Researcher: A histidine stands out in this site, with a lysine and arginines for company and a stretch of largely nonpolar helix nearby. It belongs to the target, a PAP2 family phosphatase from Sphingomonas.

The target sequence is: MAAGTMSLAMTAPANASPASWDRASSIARTGIVSFSLGLPAAKGDWSGLKQDTLALGATAVITEGLKLVSHEQRPDGSDDHSFPSGHTSISFAAAAGIEQRYGWKLGLPAHLAAAFVGLARVEANKHHLHDVVIGAAIGEAAGLLLAHKRRHAHNAPLGAGFSIVF

The starting binder, a nanobody, is: QVQLQESGGGLVQAGGSLRLSCAASGSIDGFDGMGWYRQAPGKQREFVAISLLVFTIYAGSVKGRFTISRDNAKNTVYLQMNSLEPEDTAVYYCNVLSDDGRYWGQGTQVTVSA

Backbone model:
């Protein structure tokens, strides 16, 4: 079973270079985000696509803003824009969006992949662990708040089985 | 690492237009903010515009006259500058802020004559 053998051999190399970890984190981040947008698009879930897109955008803006005002040196010494981790924040926003729209059976693997992204950033020497933890918190909160589905809020007939969210 | 190559600067009369380009090489994708800053003689470098995912953000002084756009397939950001005024004279710098680092181009001179 050649396909199964290849899949089982895909564990990350224990001695992979920081550059290899950086590439792996970018591939995984892109995969999670692509799935978070592609699935609602394929299902015609326009509301889900808009919510997930907004969560990703808000996460990106918050993360970039915090990098510009914080001056934390990276573990590899390359600059002082370490806090917080952008790969991690965007990956967790995508994972939270998947879970909010489609349940834990898809959400759990997405969060595991997002956790791998965070660990890969530490192994790439681009971020401290706290950069990753806070990045994850930012992304998760954005996904939970912005991808959260709300009931119909405009002035629909009251008392006809509708709930109005206040 | 990311390397940035600007082009499109030059001399133009007031009221004219220029289009700046910045091509990025290396590990960059649509999750990295790409944008423009400028530095006029004797002044500090100032923000002009940024493209980040689905958002574009402009400095107030250029809003309505400048348009940033981005081609993610080419990792290239553009700045369309219309209705140029002598006060727009500056060295324009491409900037990328990625999760891996912050990168600057060499700059391209834009000169607007009366």
């Amino acid at each position: 079973m050649a396909a199964g053998t290849m899949s089982l051999a895909m564990t990350a190399p224990a001695n992979a270079s920081p550059a290899s970890w950086d590439r792996a984190s970018s591939i995984a981040r892109t995969g999670i985000v692509s799935f978070s947008l592609g699935l609602p698009a394929a299902k015609g879930d326009w509301s889900g696509l808009k919510q997930d897109t907004l969560a990703l955008g808000a996460t990106a803006v918050i993360t970039e803003g915090l990098k510009l005002v914080s001056h934390e040196q990276r573990p590899d010494g390359s600059d002082d824009h370490s806090f917080p981790s952008g790969h991690t924040s965007i990956s967790f926003a995508a994972a939270a969006g998947i879970e909010q729209r489609y349940g834990w059976k898809l959400g759990l693997p997405a969060h595991l992949a997002a956790a791998f992204v965070g660990l890969a950033r530490v192994e790439a020497n681009k971020h401290h662990l706290h950069d990753v933890v806070i990045g994850a918190a930012i992304g998760e909160a954005a996904g939970l708040l912005l991808a959260h589905k709300r009931r119909h809020a405009h002035n629909a007939p009251l008392g006809a089985g509708f709930s109005i969210v206040f | 690492q990311v390397q940035l190559q600007e082009s499109g600067g030059g001399l133009v009369q007031a009221g004219g237009s220029l289009r700046l380009s910045c091509a990025a090489s290396g590990s960059i994708d649509g999750f990295d903010g790409m944008g423009w800053y400028r530095q006029a003689p004797g002044k500090q470098r100032e923000f002009v515009a940024i493209s980040l995912l689905v958002f574009t953000i402009y400095a107030g002084s250029v809003k309505g006259r400048f348009t940033i756009s981005r081609d993610n397939a080419k990792n290239t950001v553009y700045l369309q500058m219309n209705s140029l005024e002598p006060e727009d004279t500056a060295v324009y710098y491409c900037n990328v802020l990625s999760d891996d680092g912050r990168y600057w181009g060499q700059g391209t001179q834009v000169t607007v004559s009366a």

Modeller: The structures and binding effects we discuss are all computed, and none is measured. Residues are numbered sequentially along each chain, without an antibody scheme. Each variant is compared with the parent, the best design up to that point.

Researcher: In the binder's CDR3, S98 only grazes the target's K67 and R74. How does S98E change affinity?

Modeller: It probably lowers it, so the starting design stays. The variant has no reliable pose. Glutamate might seem suited to those basic neighbours, and the contacts don't explain the loss.

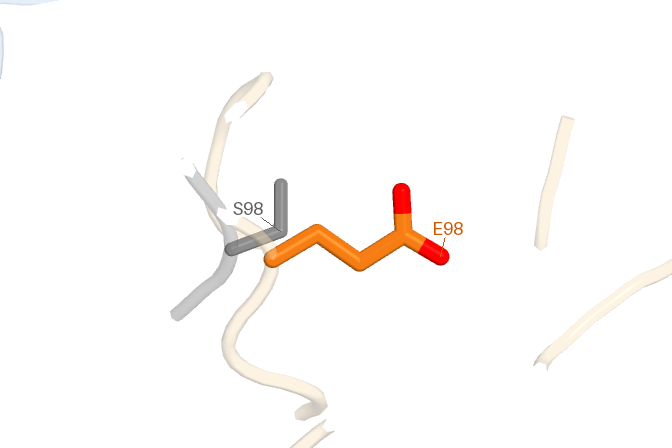
S98E, with no target residue near enough to draw; close-ups show old side chains in gray, new ones in orange and target residues in blue. Here and below, any dashes link polar atoms that lie close in one sampled model; some don't hold up in repeat predictions, and the text doesn't count them.

Researcher: L52, in CDR2, rests against the target's A60, V61 and E64. Does the L52I variant hold on as well as before?

Modeller: Yes, and it is predicted to hold better, so it becomes the parent. I52 meets the same residues, while the binder's F31 gains contact with target L56 and its G33 backbone hydrogen-bonds to target E64. Branching closer to the backbone may seat the loops better against this helix.

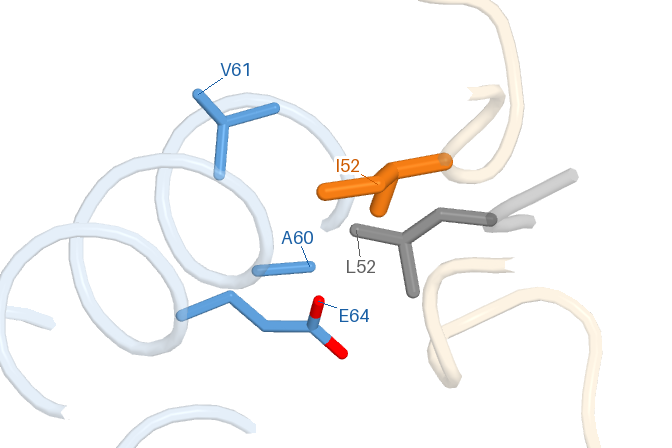
L52I beside target A60, V61 and E64.

Researcher: F31, in CDR1, lies against target V33, L56 and I90, while S98 still skims K67 and R74. Does F31W/S98K improve binding?

Modeller: No, predicted binding declines sharply, and no pose can be trusted. Tryptophan adds bulk and lysine brings positive charge toward basic target residues, but either could be responsible.

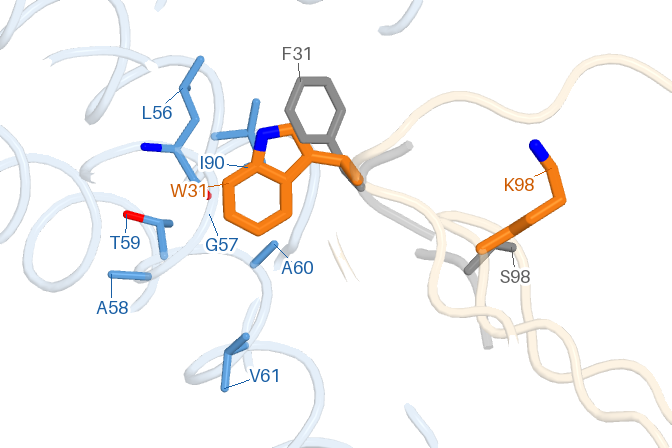
F31W/S98K overlaid on the parent's pose, with target residues including L56, A60 and I90.

Researcher: D99, in CDR3, forms salt bridges with target K67 and R121, and hydrogen bonds with R74, G86, H87 and H127. How does binding shift with D99K?

Modeller: It shifts far downward in the prediction, leaving no dependable pose. This cluster of positive charges and hydrogen-bond donors suits a carboxylate, much as it would a phosphate. Lysine presumably loses those interactions and is repelled as well.

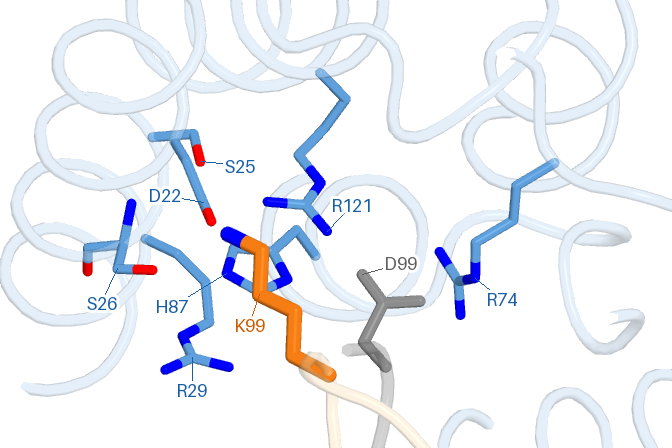
D99K overlaid on the parent's pose, with target residues including R74, H87 and R121.

Researcher: Back to F31 and its contacts with target V33, L56 and I90. Is the F31Y variant worse than the parent?

Modeller: No, it is predicted to be far better, and it takes over as parent. Y31 keeps V33 and I90, gives up L56, and both leans on and hydrogen-bonds to target R29. The added hydroxyl likely gives the ring a polar anchor while preserving most of its nonpolar fit.

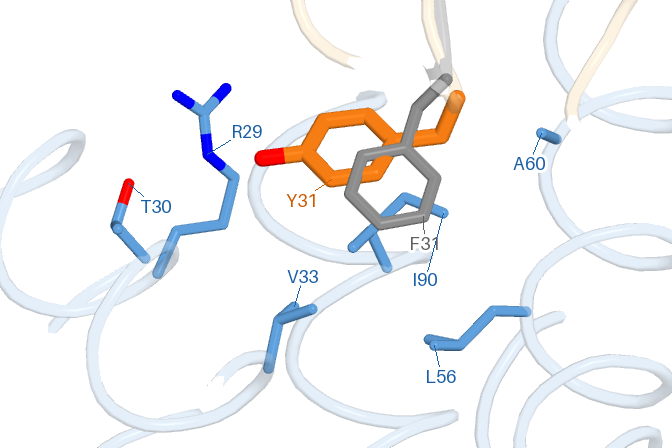
F31Y among target residues including R29, V33 and I90.

Researcher: In CDR1, D29 makes a salt bridge with the target's R29, and D32 sits near the like charge of target E64. Is D29I/D32N neutral for binding?

Modeller: No, it is predicted to be very detrimental, and the binder's placement becomes uncertain. Asparagine should ease the repulsion, but isoleucine cannot make the salt bridge. This variant alone cannot separate their effects.

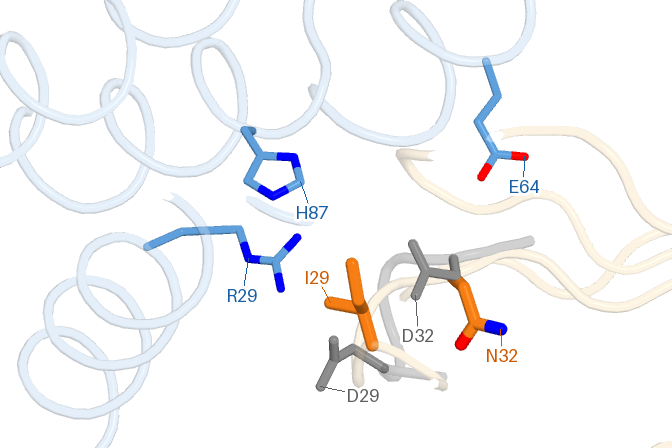
D29I/D32N overlaid on the parent's pose, with target R29, E64 and H87.

Researcher: Y31 has its hydrogen bond to target R29 and its packing with V33 and I90. What does Y31H do to affinity?

Modeller: It probably lowers it a great deal, and no convincing pose emerges. Histidine can hydrogen-bond, but its smaller, more polar ring may neither reach R29 nor cover the nonpolar residues as well.

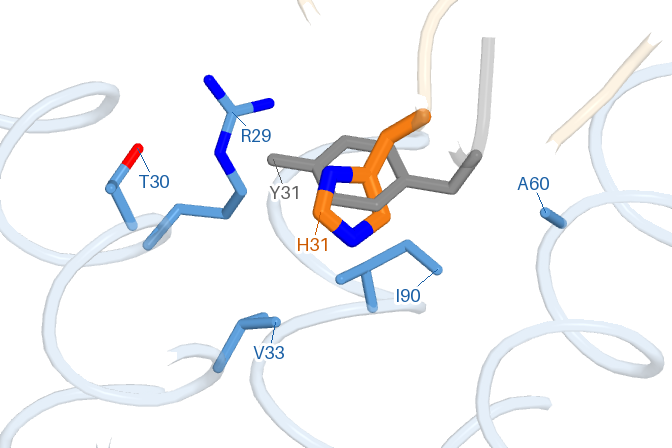
Y31H with target residues including R29, V33 and I90.

Researcher: Take Y31 again, with those same contacts, plus I57 in CDR2, which just brushes target V61. Does Y31W/I57T hold on as well?

Modeller: No, it is expected to hold much less well. W31 still lies against R29, V33 and I90, but the hydrogen bond is gone. T57 makes no lasting contact, and the binder's F55 loses target A58. The missing bond fits the idea that tyrosine's hydroxyl matters, though I57T may share the blame.

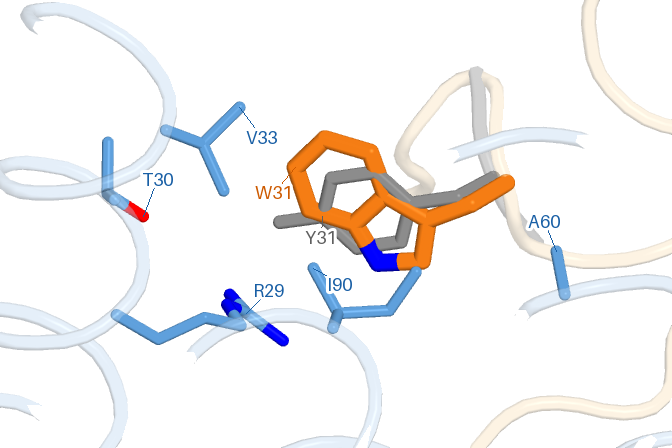
Y31W with target residues including R29, V33 and I90.

Researcher: I50, in CDR2, lightly touches target E64, and R102, in CDR3, lies along target L68 and H81. Is binding improved with I50V/R102S?

Modeller: No, computed binding falls steeply, without a credible pose. Both changes shorten side chains. Serine probably cannot reach what arginine covers, but neither change is isolated.

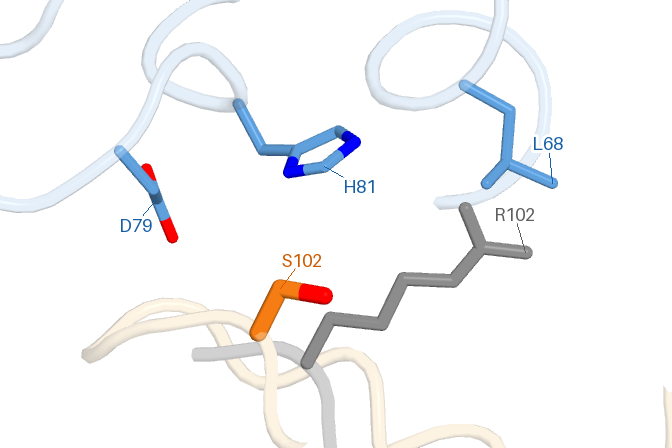
R102S near target L68, D79 and H81.

Researcher: Now D29 alone, the binder's salt-bridge partner for target R29. Which way, if any, does D29L move binding?

Modeller: The prediction moves far downward, and the pose is unresolved. Leucine is similar in size but uncharged, so the lost salt bridge is the likely cause. That could also account for the result with D29I/D32N.

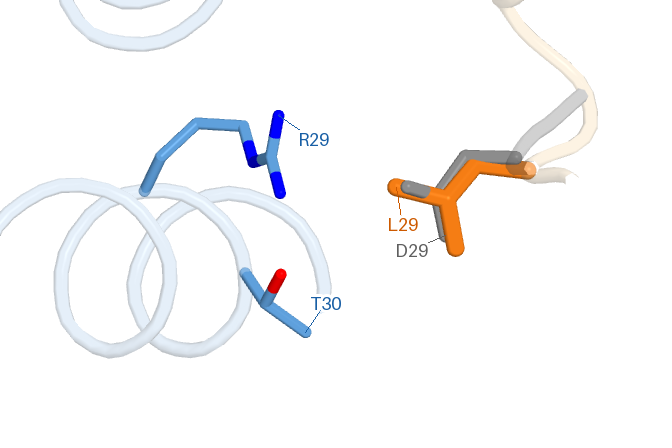
D29L beside target R29 and T30.

Researcher: G33, in CDR1, hydrogen-bonds through its backbone to target E64. Is G33R worse than the parent?

Modeller: Yes, much worse by prediction, with no settled pose. Arginine could in principle pair with E64, but a backbone lying this close to the target may leave no room for a long side chain.

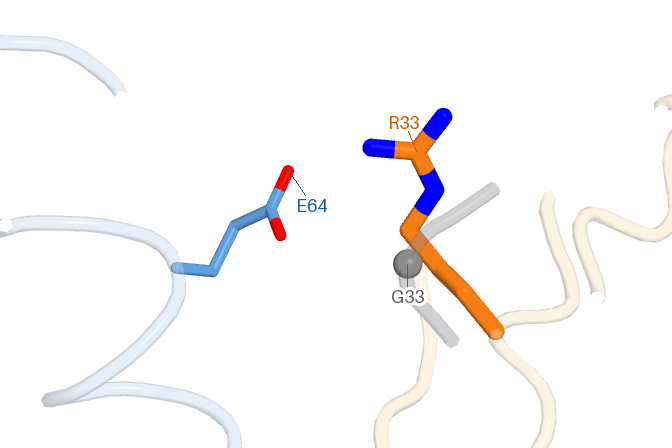
G33R next to target E64.

Researcher: I52 sits against target A60, V61 and E64. Is I52T a neutral change?

Modeller: No, the computed effect is strongly detrimental, and the binder finds no clear position. Threonine keeps the branching but is smaller and polar. Since leucine also packs here, the patch seems to need nonpolar bulk first, with shape as a refinement.

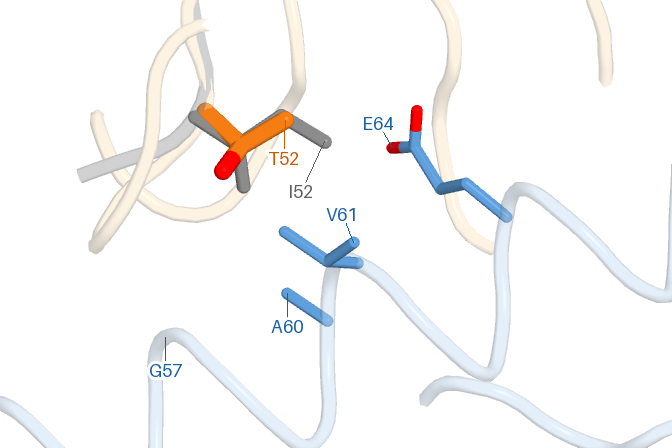
I52T overlaid on the parent's pose, with target G57, A60, V61 and E64.

Researcher: F55, in CDR2, covers target G57, A58 and V61. How does F55W affect affinity?

Modeller: It probably lowers it considerably. W55 keeps G57 and V61 but loses A58. Glycine and alanine leave a shallow surface on the helix, which a phenyl ring may fit more closely than the larger indole.

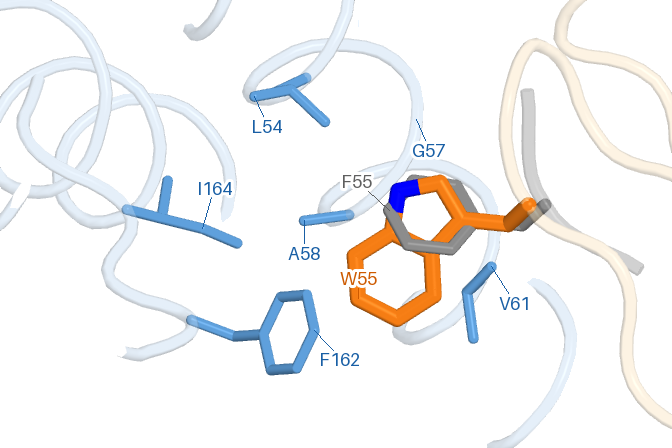
F55W with target residues including L54, G57, A58 and V61.

Researcher: D32 is near target E64. D100, in CDR3, is near target D22, another like charge, but forms a salt bridge with R121. Does D32Y/D100R keep its grip?

Modeller: No, the predicted grip is much weaker, and the binder adopts a different pose. Y32 meets target L129, while R100 has no consistent partner. Placing arginine near the basic cluster may outweigh any relief from repulsion, though the tyrosine could also displace the binder.

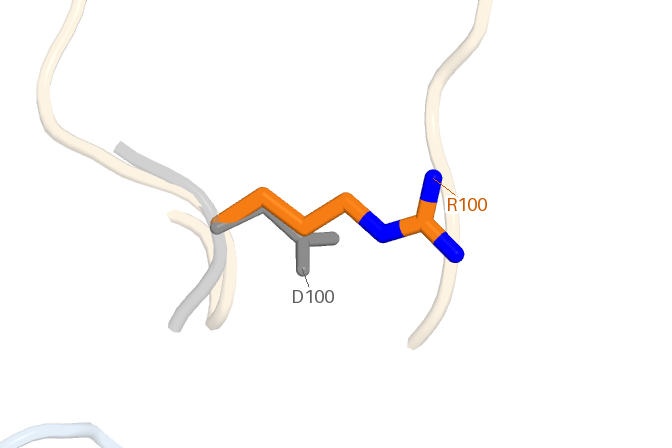
D100R with the parent overlaid on the variant's pose, and no target residue near enough to draw.

Researcher: L53, in CDR2, nestles against target L56 and G57. Does L53K bind better than the parent?

Modeller: No, modelled binding declines greatly, and the pose is in doubt. That nonpolar patch offers lysine no charge partner, so burying it there is probably costly.

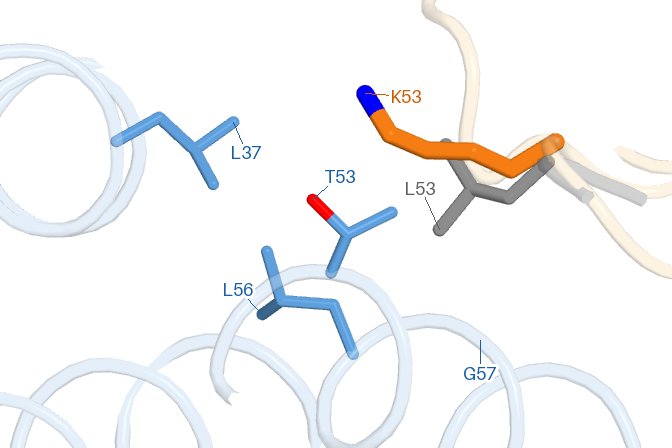
L53K overlaid on the parent's pose, with target L37, T53, L56 and G57.

Researcher: Y31 engages target R29, V33 and I90, and L97, in CDR3, contacts target E64, L68 and H81. How does binding shift with Y31K/L97V?

Modeller: It is predicted to drop a long way, with the binder in another orientation. K31 only skims target L129, and V97 grazes V122 and E123. Replacing the ring with a positive charge beside R29 is a plausible cause, but valine's share is unknown.

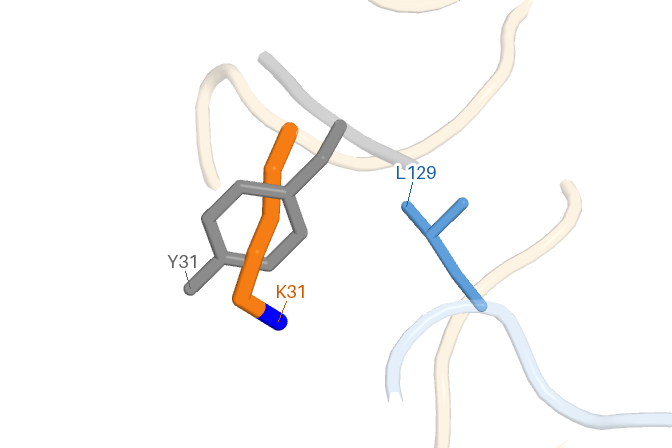
Y31K with the parent overlaid on the variant's pose, near target L129.

Researcher: G30, in CDR1, has no regular target contact, while L97 again lies against E64, L68 and H81. Is G30I/L97G worse than the parent?

Modeller: No, it is predicted to be better, and both changes are kept. I30 just reaches target L37, and G97 only brushes E64. Elsewhere, the binder's I50 now packs against E64 and its R102 forms a salt bridge with it. The G33 hydrogen bond to E64 disappears, as does the repulsion from D32. Removing leucine may let R102 reach E64, but neither change can be credited alone.

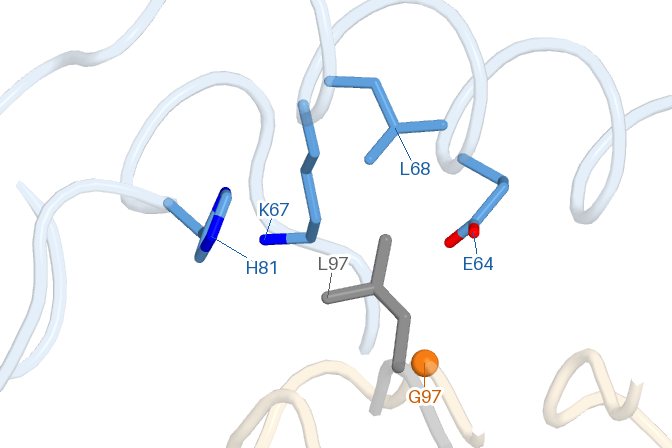
L97G with target E64, K67, L68 and H81.

Researcher: Which design is best overall?

Modeller: That one, carrying G30I/F31Y/L52I/L97G. It has a confidently modelled interface and is predicted to bind far better than the starting design.

Its sequence is: QVQLQESGGGLVQAGGSLRLSCAASGSIDIYDGMGWYRQAPGKQREFVAISILVFTIYAGSVKGRFTISRDNAKNTVYLQMNSLEPEDTAVYYCNVGSDDGRYWGQGTQVTVSA

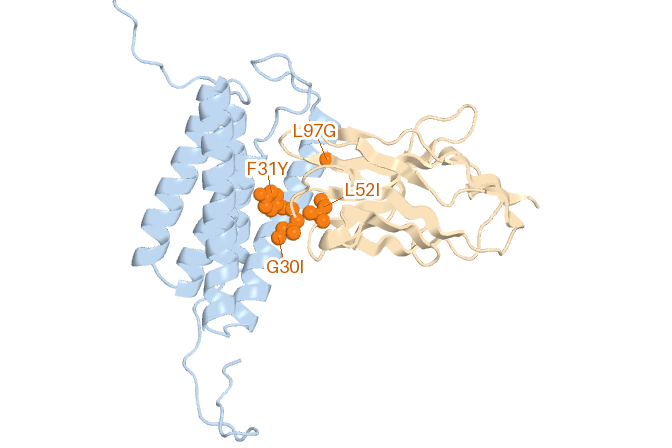
The final complex, with the target in pale blue, the binder in pale orange and side chains that differ from the start as orange spheres.

Researcher: What does this target want from a binder?

Modeller: The predictions favor acidic side chains at binder positions 99 and 29. D99 sits among target K67, R74, R121, H87 and H127, while D29 pairs with target R29. At position 31 they favor tyrosine, which hydrogen-bonds to R29 and covers V33 and I90.

Along the target helix from L54 to E64, they favor closely fitted nonpolar residues: I52, L53 and F55, flanked by I50 and I57. The binder's R102 supplies a charge partner for E64, and glycine at 97 is favored together with isoleucine at 30.

They argue against removing the charge at 29 or reversing it at 99, putting polar or charged residues at 52 or 53, and adding bulk at 33 or 55. An opposite charge nearby is no guarantee of a predicted gain either, as S98E and G33R show.